Substitutions in a nanobody against a Bacteroidota DUF4377 domain-containing protein

The starting design was a nanobody (VHH) that sat across strands and loops of its target, a DUF4377 domain-containing protein from Bacteroidota, with CDR3 supplying much of the interface. All structures and binding effects described here were inferred by computation, not observed in experiments.

Target sequence: MKTISNILLFAFFLFFASCKDSEGFLVQETNYIVASSKADCQGIGPQKCYLIKEKNTQDWQYLYSTIIGFKYEEGFEYEVLISEKEIENPPQDSSSIAYTLLKVISKIEKTSENLPN

Starting nanobody: QVQLVESGGGMVQPGGSLRLSCAASVFTFSVYDMAWVRRAPGKGPEWVSTISDGDGETYYADSVKGRFTISRDNAKNTLYLQMNSLKPEDTALYYCARGGQGISSSPHPPIDYWGQGTQVTVSS

The two are predicted to dock like this:
């Protein structure tokens, strides 16, 4: 329970010390492979998605999110460490995940294999 | 519960302009893709425009490209659609829609929330 209170005026100091007021709960830090090209995906309309997978898996998945702090270049396959924080929502809504780049582990110029059609 | 409230519709003459707004609440607006979808009388829903999360990329249906501009203000939790050079065929109920979020094996995740819509009528 993260209750921010005005009782001791700490709310002002904490708010002042944080440029982000996302009270997200860290779910995990995960190594992902990011494919050398984005893929066409269709959320509520046509768009481009990152393709990602965990290091020891074969199946690419679509990411419907930005990766905060990531400077993606087409033509490179990346291994990255990503912070996944669950963003607290009101009780009747589902949780959202914020994806933040922690580290680029490798950046290799290559065409990724087994990309979805 | 998630709320998306559209406003800014009205009646205009052909060639006119309108700006639609969608006030979002009860969710973290900035991490979702957002879209405008419209429904003309007697027709099914037609996708109009999408803007990705953050300060993301914009996408437009061919029928509105060059005339409509989607934008968002994440600090105000508000989605916008600037509509210029309006035509009678743009007459429709315009809905604000929230897309799915996160990792998916599907290139086609479902739309999970819609607003009530705001009416745009373009007639001489």
């Amino acid at each position: 329970m993260k209750t921010i209170s005005n009782i001791l005026l700490f709310a002002f100091f904490l708010f002042f010390a944080s440029c982000k007021d996302s009270e997200g709960f860290l779910v995990q830090e995960t190594n992902y492979i990011v494919a050398s090209s984005k893929a066409d995906c269709q959320g509520i309309g046509p768009q481009k998605c990152y393709l990602i997978k965990e290091k020891n898996t074969q199946d690419w998945q679509y990411l419907y999110s930005t990766i905060i702090g990531f400077k993606y270049e087409e033509g490179f396959e990346y291994e990255v460490l990503i912070s996944e924080k669950e963003i607290e929502n009101p009780p009747q809504d589902s949780s959202s995940i914020a994806y933040t780049l922690l580290k680029v582990i490798s950046k290799i110029e290559k065409t990724s294999e087994n990309l979805p059609n | 519960q998630v709320q998306l409230v559209e406003s800014g519709g009205g009646m205009v003459q052909p060639g006119g302009s309108l700006r639609l707004s969608c006030a979002a609440s009860v969710f973290t607006f900035s991490v979702y893709d957002m879209a405008w979808v419209r429904r003309a009388p007697g027709k099914g829903p037609e996708w109009v425009s999408t803007i990705s999360d953050g300060d993301g990329e914009t996408y437009y249906a061919d029928s509105v490209k060059g005339r409509f501009t989607i934008s968002r203000d994440n600090a105000k939790n508000t989605l916008y659609l600037q509509m210029n050079s309006l035509k009678p065929e743009d007459t429709a109920l315009y809905y604000c829609a929230r897309g799915g979020q996160g990792i998916s094996s599907s290139p086609h995740p479902p739309i999970d929330y819609w607003g009530q819509g705001t009416q745009v009528t373009v007639s001489s």

Numbering runs sequentially along each chain, without an antibody scheme. The backbone of CDR3 hydrogen bonded to target Q42, Y62 and Y64, while binder I103 nestled among target Y32, I52, Q61 and Y99. Binder A35, W47 and I111 gathered around target I44. CDR2 met target Q47, S65 and T66, and CDR1 lay along the target stretch from I87 to S96.

The first mutant combined Y32N/G102W. Binder Y32 in CDR1 had rested against target S96 and hydrogen bonded to it, while G102 in CDR3 had paired its backbone with that of target Y64. The mutant underperformed the start in silico, and no reliable binding arrangement emerged. Either the lost aromatic ring or the bulk added to CDR3 could have been responsible.

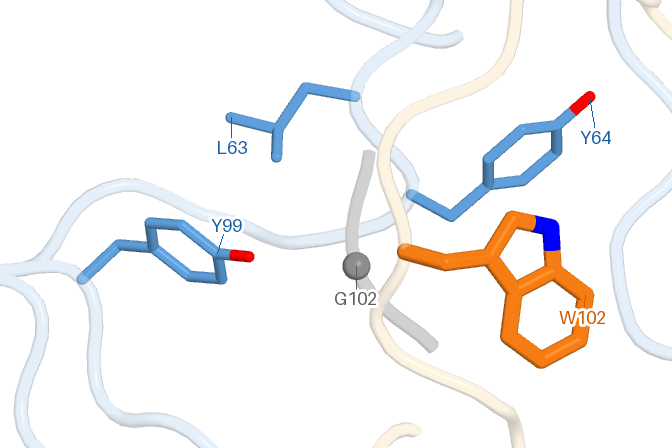
Binder G102W is shown near target L63, Y64 and Y99, with the old side chain in gray, the new one in orange and target residues in blue. Dashes in these pictures mark polar contacts in a single prediction; only those that persist from model to model count as bonds in the text.

V26M lengthened a CDR1 side chain that leaned on target P90. It was computed to be about neutral, so the start remained the best design so far. Methionine also lay against P90, suggesting that the extra length added little.

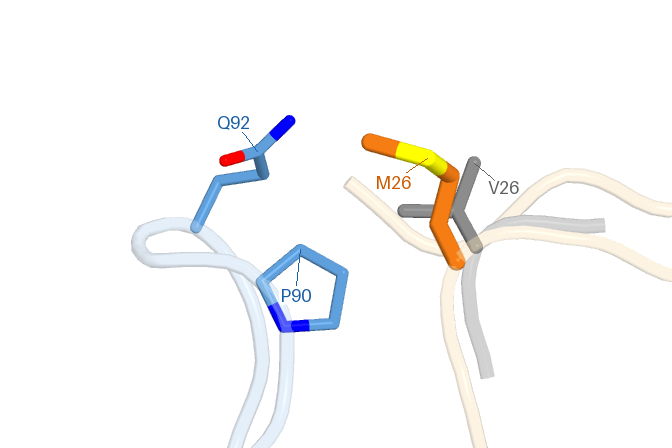
Binder V26M is shown with target P90 and Q92.

V26I/Y32V put branched aliphatic side chains at the CDR1 positions that touched target P90 and S96, respectively. The pair was expected to hurt and was dropped. The complex could not be modelled with confidence. Valine lacks the reach and hydroxyl of tyrosine, making Y32V the likelier cause, although it was not tested alone.

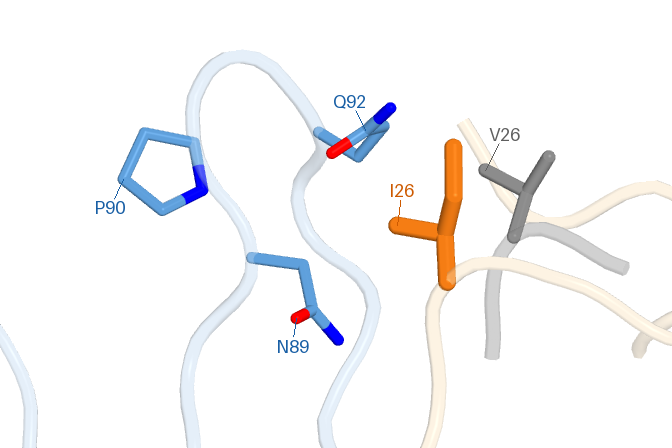
Binder V26I appears beside target N89, P90 and Q92.

In D33I/I111M, the CDR1 aspartate had hydrogen bonded to target Q47, and the CDR3 isoleucine had contacted target I44. This mutant roughly matched the start in silico and was not kept. Binder M111 stayed against I44, while I33 only grazed target I44, Q47 and Y64. The aspartate's hydrogen bond seemed dispensable, unless the substitutions offset each other.

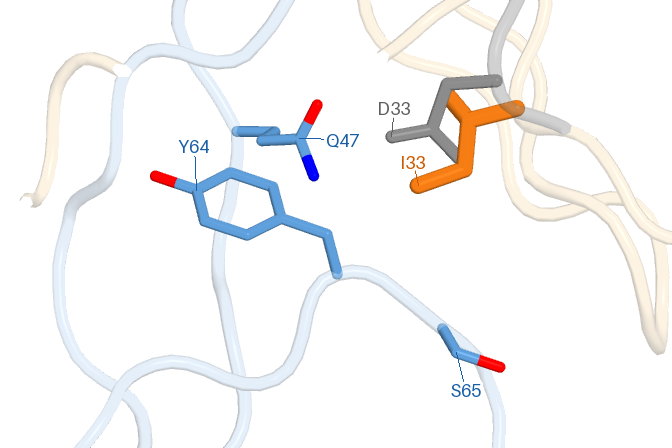
Binder D33I is drawn with target Q47, Y64 and S65.

G102V added a side chain where the CDR3 backbone bonded to that of target Y64. It was computed to be unfavorable relative to the start and gave no dependable pose. Glycine allows close approach and unusual backbone angles, either of which could explain both this result and the earlier one involving tryptophan.

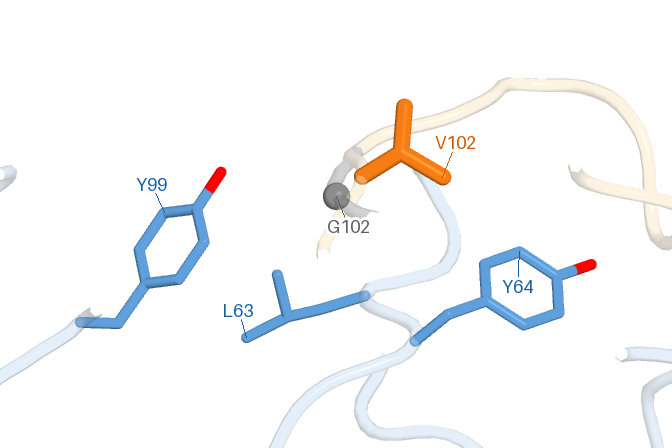
Binder G102V is shown with target L63, Y64 and Y99.

Next came D33N/P107N. Binder D33 had bonded to target Q47, while P107 in CDR3 had rested on target Y62 and used its backbone to bond to target Q42 and Y64. The mutant outperformed the start in silico and became the best design so far. N107 kept those interactions and also reached target C41, and N33 switched to the backbone of target Y64. Binder Q101 and G102 gained hydrogen bonds to target S65, though P109 lost touch with target G43. The loops may have settled into a better fit, but this comparison could not credit either substitution alone.

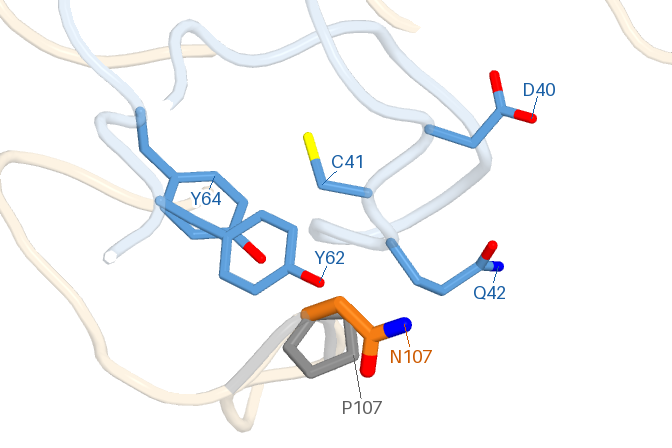
Binder P107N appears with target D40, C41, Q42, Y62 and Y64.

On that background, G99R replaced a CDR3 glycine that just brushed target I44. It was expected to hurt badly, and the nanobody could no longer be placed reliably. A long, charged side chain probably had no room beside the target loop carrying I44.

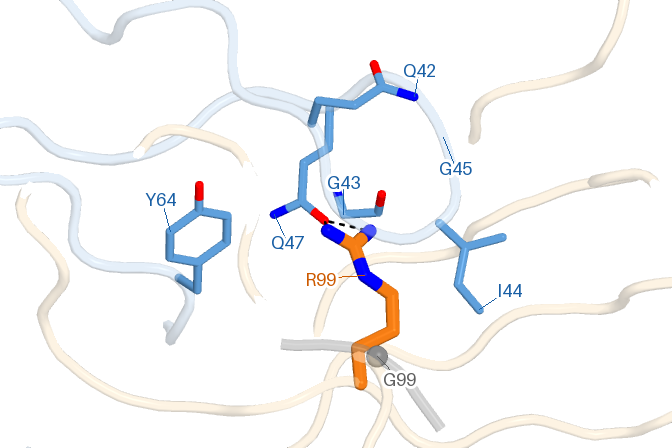
Binder G99R is shown with target Q42 through G45, Q47 and Y64.

D53N/N107P removed a CDR2 charge and restored the CDR3 proline. D53 had sat against target S65 and T66, bonding to both the backbone and side chain of T66, and N107 had contacted target C41, Q42, Y62 and Y64. The pair underperformed the best design so far by a wide margin in silico. With no trustworthy pose, the contacts could not explain why.

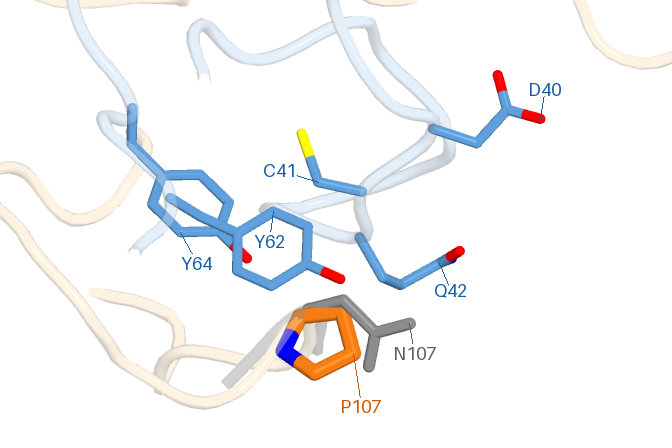
Binder N107P is drawn beside target D40, C41, Q42, Y62 and Y64.

D53N was then made alone, changing only the binder residue facing target S65 and T66. It was computed to be strongly unfavorable, again without a settled complex, so it was enough to account for the preceding result. Asparagine is similar in size to aspartate, which suggests that the site depended on the carboxylate's charge or its strength as a hydrogen bond acceptor.

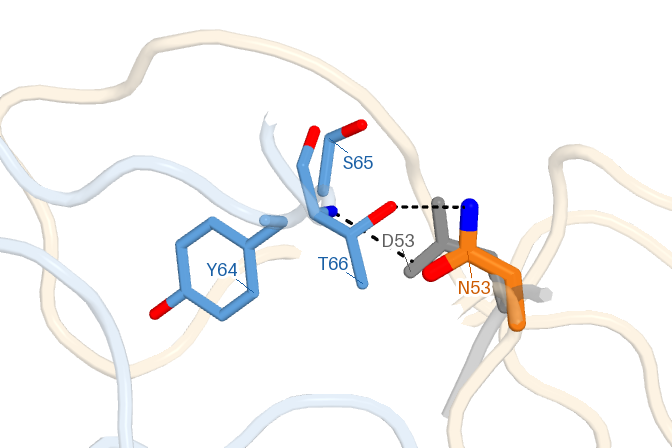
Binder D53N is shown with target Y64, S65 and T66.

D53R reversed the charge at the same contact with target S65 and T66. This was expected to hurt severely, and no convincing pose was found. Arginine is much longer and donates hydrogen bonds, so it probably could not take over an acceptor's role.

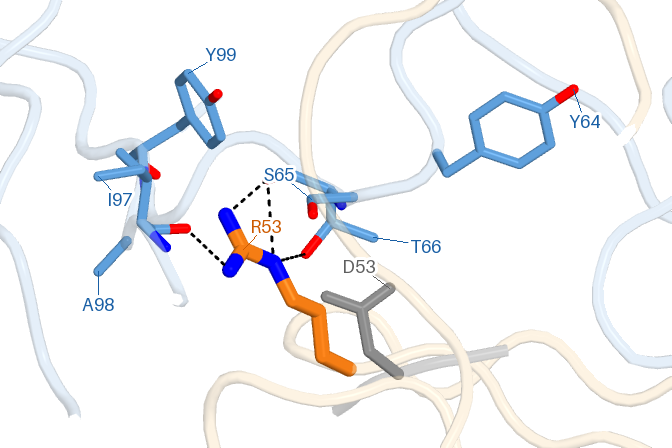
Binder D53R appears with target Y64 through T66 and I97 through Y99.

Q101N shortened a CDR3 residue that touched target S96 and bonded to target S65 and the backbone of target I97. The computed effect was negligible, and glutamine stayed. Asparagine preserved the hydrogen bonds but lost the S96 contact, which apparently mattered little.

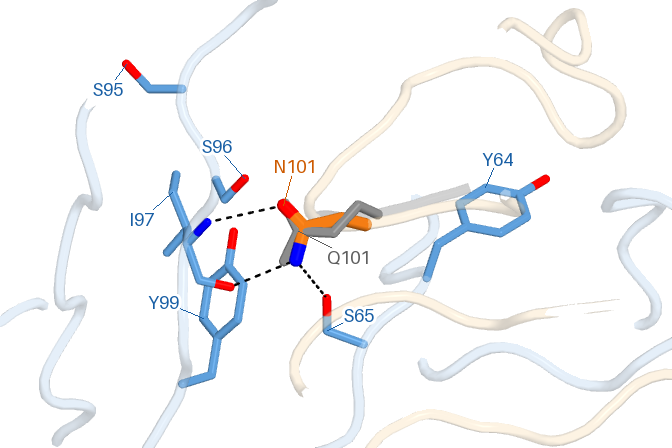
Binder Q101N is shown among target residues including S65, S96 and I97.

D53Y placed an aromatic ring where the binder's aspartate bonded to target T66. In silico it greatly underperformed the best design so far, leaving its placement uncertain. Bulk may have contributed, but loss of the carboxylate was the feature shared with asparagine and arginine.

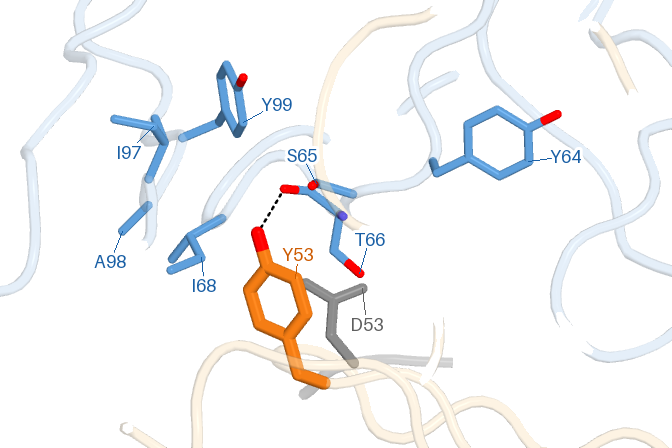
Binder D53Y is drawn with target Y64 through T66, I68 and I97 through Y99.

V26F tried a ring at the CDR1 contact with target P90. It was expected neither to help nor to hurt and was left out. Phenylalanine only skimmed P90, which together with the methionine result suggested a tolerant edge of the interface.

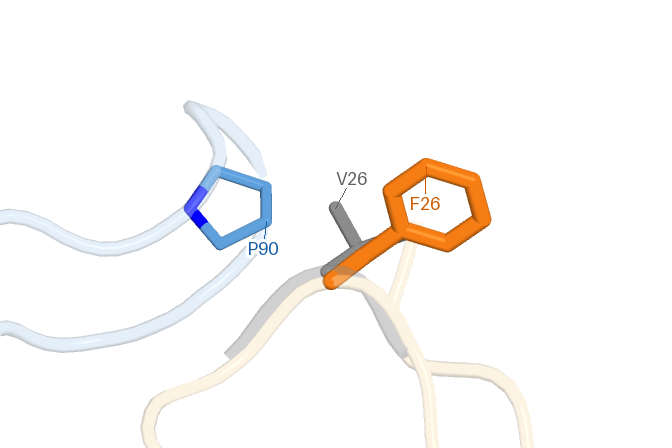
Binder V26F is shown next to target P90.

T28R/G100E introduced charges in CDR1, where T28 touched target I87, and in CDR3, where G100 made glancing contact with target Y64. The mutant came out about level in silico and was not retained. R28 still met I87, and E100 lay against Y64. Any gain in packing may have been offset by the cost of taking charged groups partly out of water.

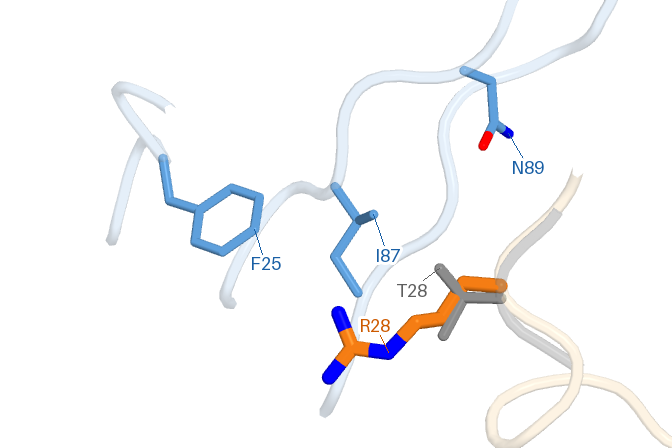
Binder T28R appears with target F25, I87 and N89.

Q101N/N107P changed the binder glutamine contacting target S65, S96 and I97 along with the asparagine contacting target C41, Q42, Y62 and Y64. The combination was computed to be highly unfavorable. The hydrogen bonds survived, but N101 no longer packed against S96, nor P107 against C41 or Y62. Since Q101N alone had been neutral, losing N107 was the likely cause, though the substitutions may have interacted.

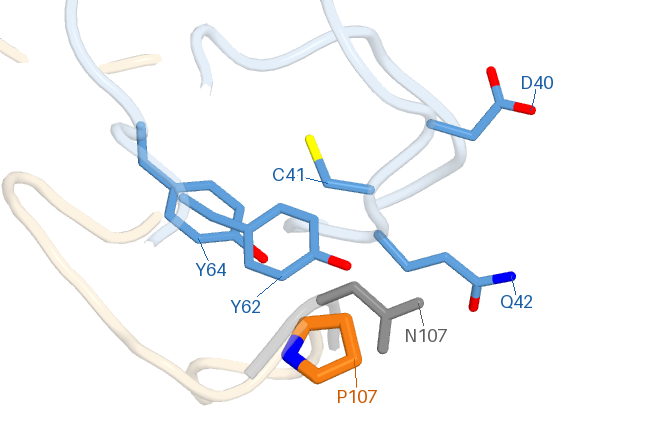
Binder N107P is shown with target D40, C41, Q42, Y62 and Y64.

G100P replaced the CDR3 glycine that lightly touched target Y64. It was expected to help greatly, and this mutant became the best design so far. The proline ring fitted against target G43 and Y64. Glutamate had also reached Y64 with no net gain in its mutant, so the benefit plausibly came from proline's compact nonpolar shape or its stiffening of the loop.

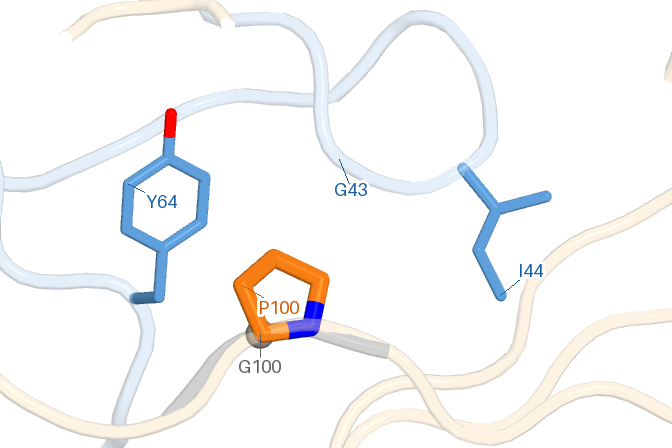
Binder G100P is drawn with target G43, I44 and Y64.

V31L/E57Y altered a CDR1 valine that grazed target I87 and S96 and a CDR2 glutamate that scarcely reached target K38. The pair was computed to be favorable, and both were carried forward. L31 packed against target A98, while Y57 made no lasting target contact, although nearby binder Y59 gained a hydrogen bond to the backbone of target K48. Leucine's reach, an indirect effect on CDR2, or both could explain the gain.

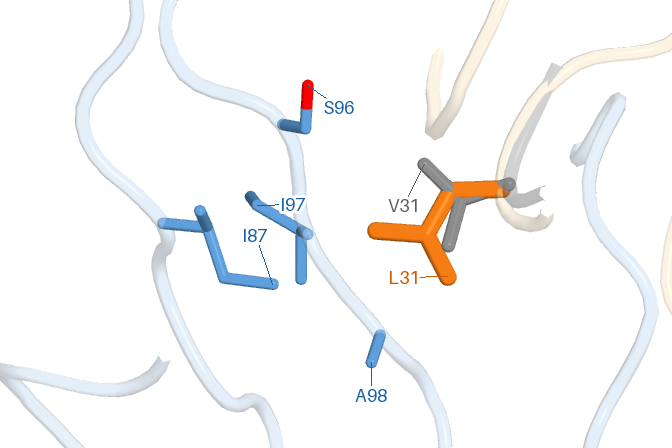
Binder V31L appears beside target I87, S96, I97 and A98.

A97Q/G99E enlarged two CDR3 residues beside target I44, which the alanine had packed against and the glycine had brushed. The mutant heavily underperformed the best design so far in silico. Q97 still met I44, E99 packed against target G43 and I44 and bonded to target Q47 and the I44 backbone, and binder D55 reached target T66. However, binder N33 and Y59 lost their bonds to the target backbone, and P100 left G43. Crowding or a buried charge probably outweighed the new contacts, consistent with G99R.

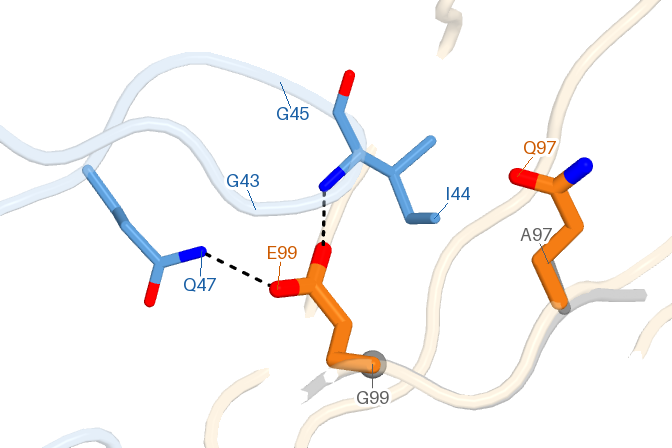
Binder A97Q/G99E is shown with target G43, I44, G45 and Q47.

The best design overall carried V31L/D33N/E57Y/G100P/P107N. It far outperformed the start in silico, and its interface was predicted with confidence.

Final nanobody: QVQLVESGGGMVQPGGSLRLSCAASVFTFSLYNMAWVRRAPGKGPEWVSTISDGDGYTYYADSVKGRFTISRDNAKNTLYLQMNSLKPEDTALYYCARGPQGISSSNHPPIDYWGQGTQVTVSS

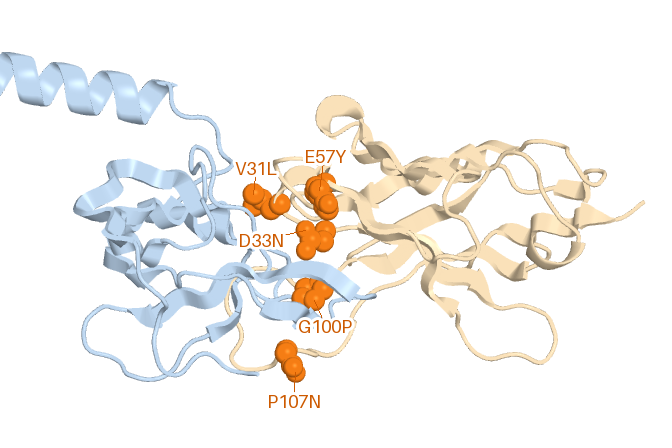
The whole final complex shows the target in pale blue and the binder in pale orange, with side chains that differ from the start as orange spheres.

The predictions favored a binder whose CDR3 backbone bonded to target Q42, Y62 and Y64, with proline at binder position 100, glycine at 102 and probably asparagine at 107. Either amide side chain served at 101. In CDR2 they favored aspartate at 53 against target T66, and in CDR1 probably tyrosine at 32 against target S96. Binder L31, N33 and Y57 were supported only as members of pairs, and position 26 accepted several hydrophobic side chains. The nonpolar contacts of binder W47 and I103 and the salt bridge from binder R98 to target D93 persisted but were never tested.

Around target I44, the predictions favored nonpolar neighbors and small residues such as binder A97 and G99. They argued against adding bulk or charge at binder 99, putting a side chain at 102, or replacing the carboxylate at 53, even with the closely related asparagine.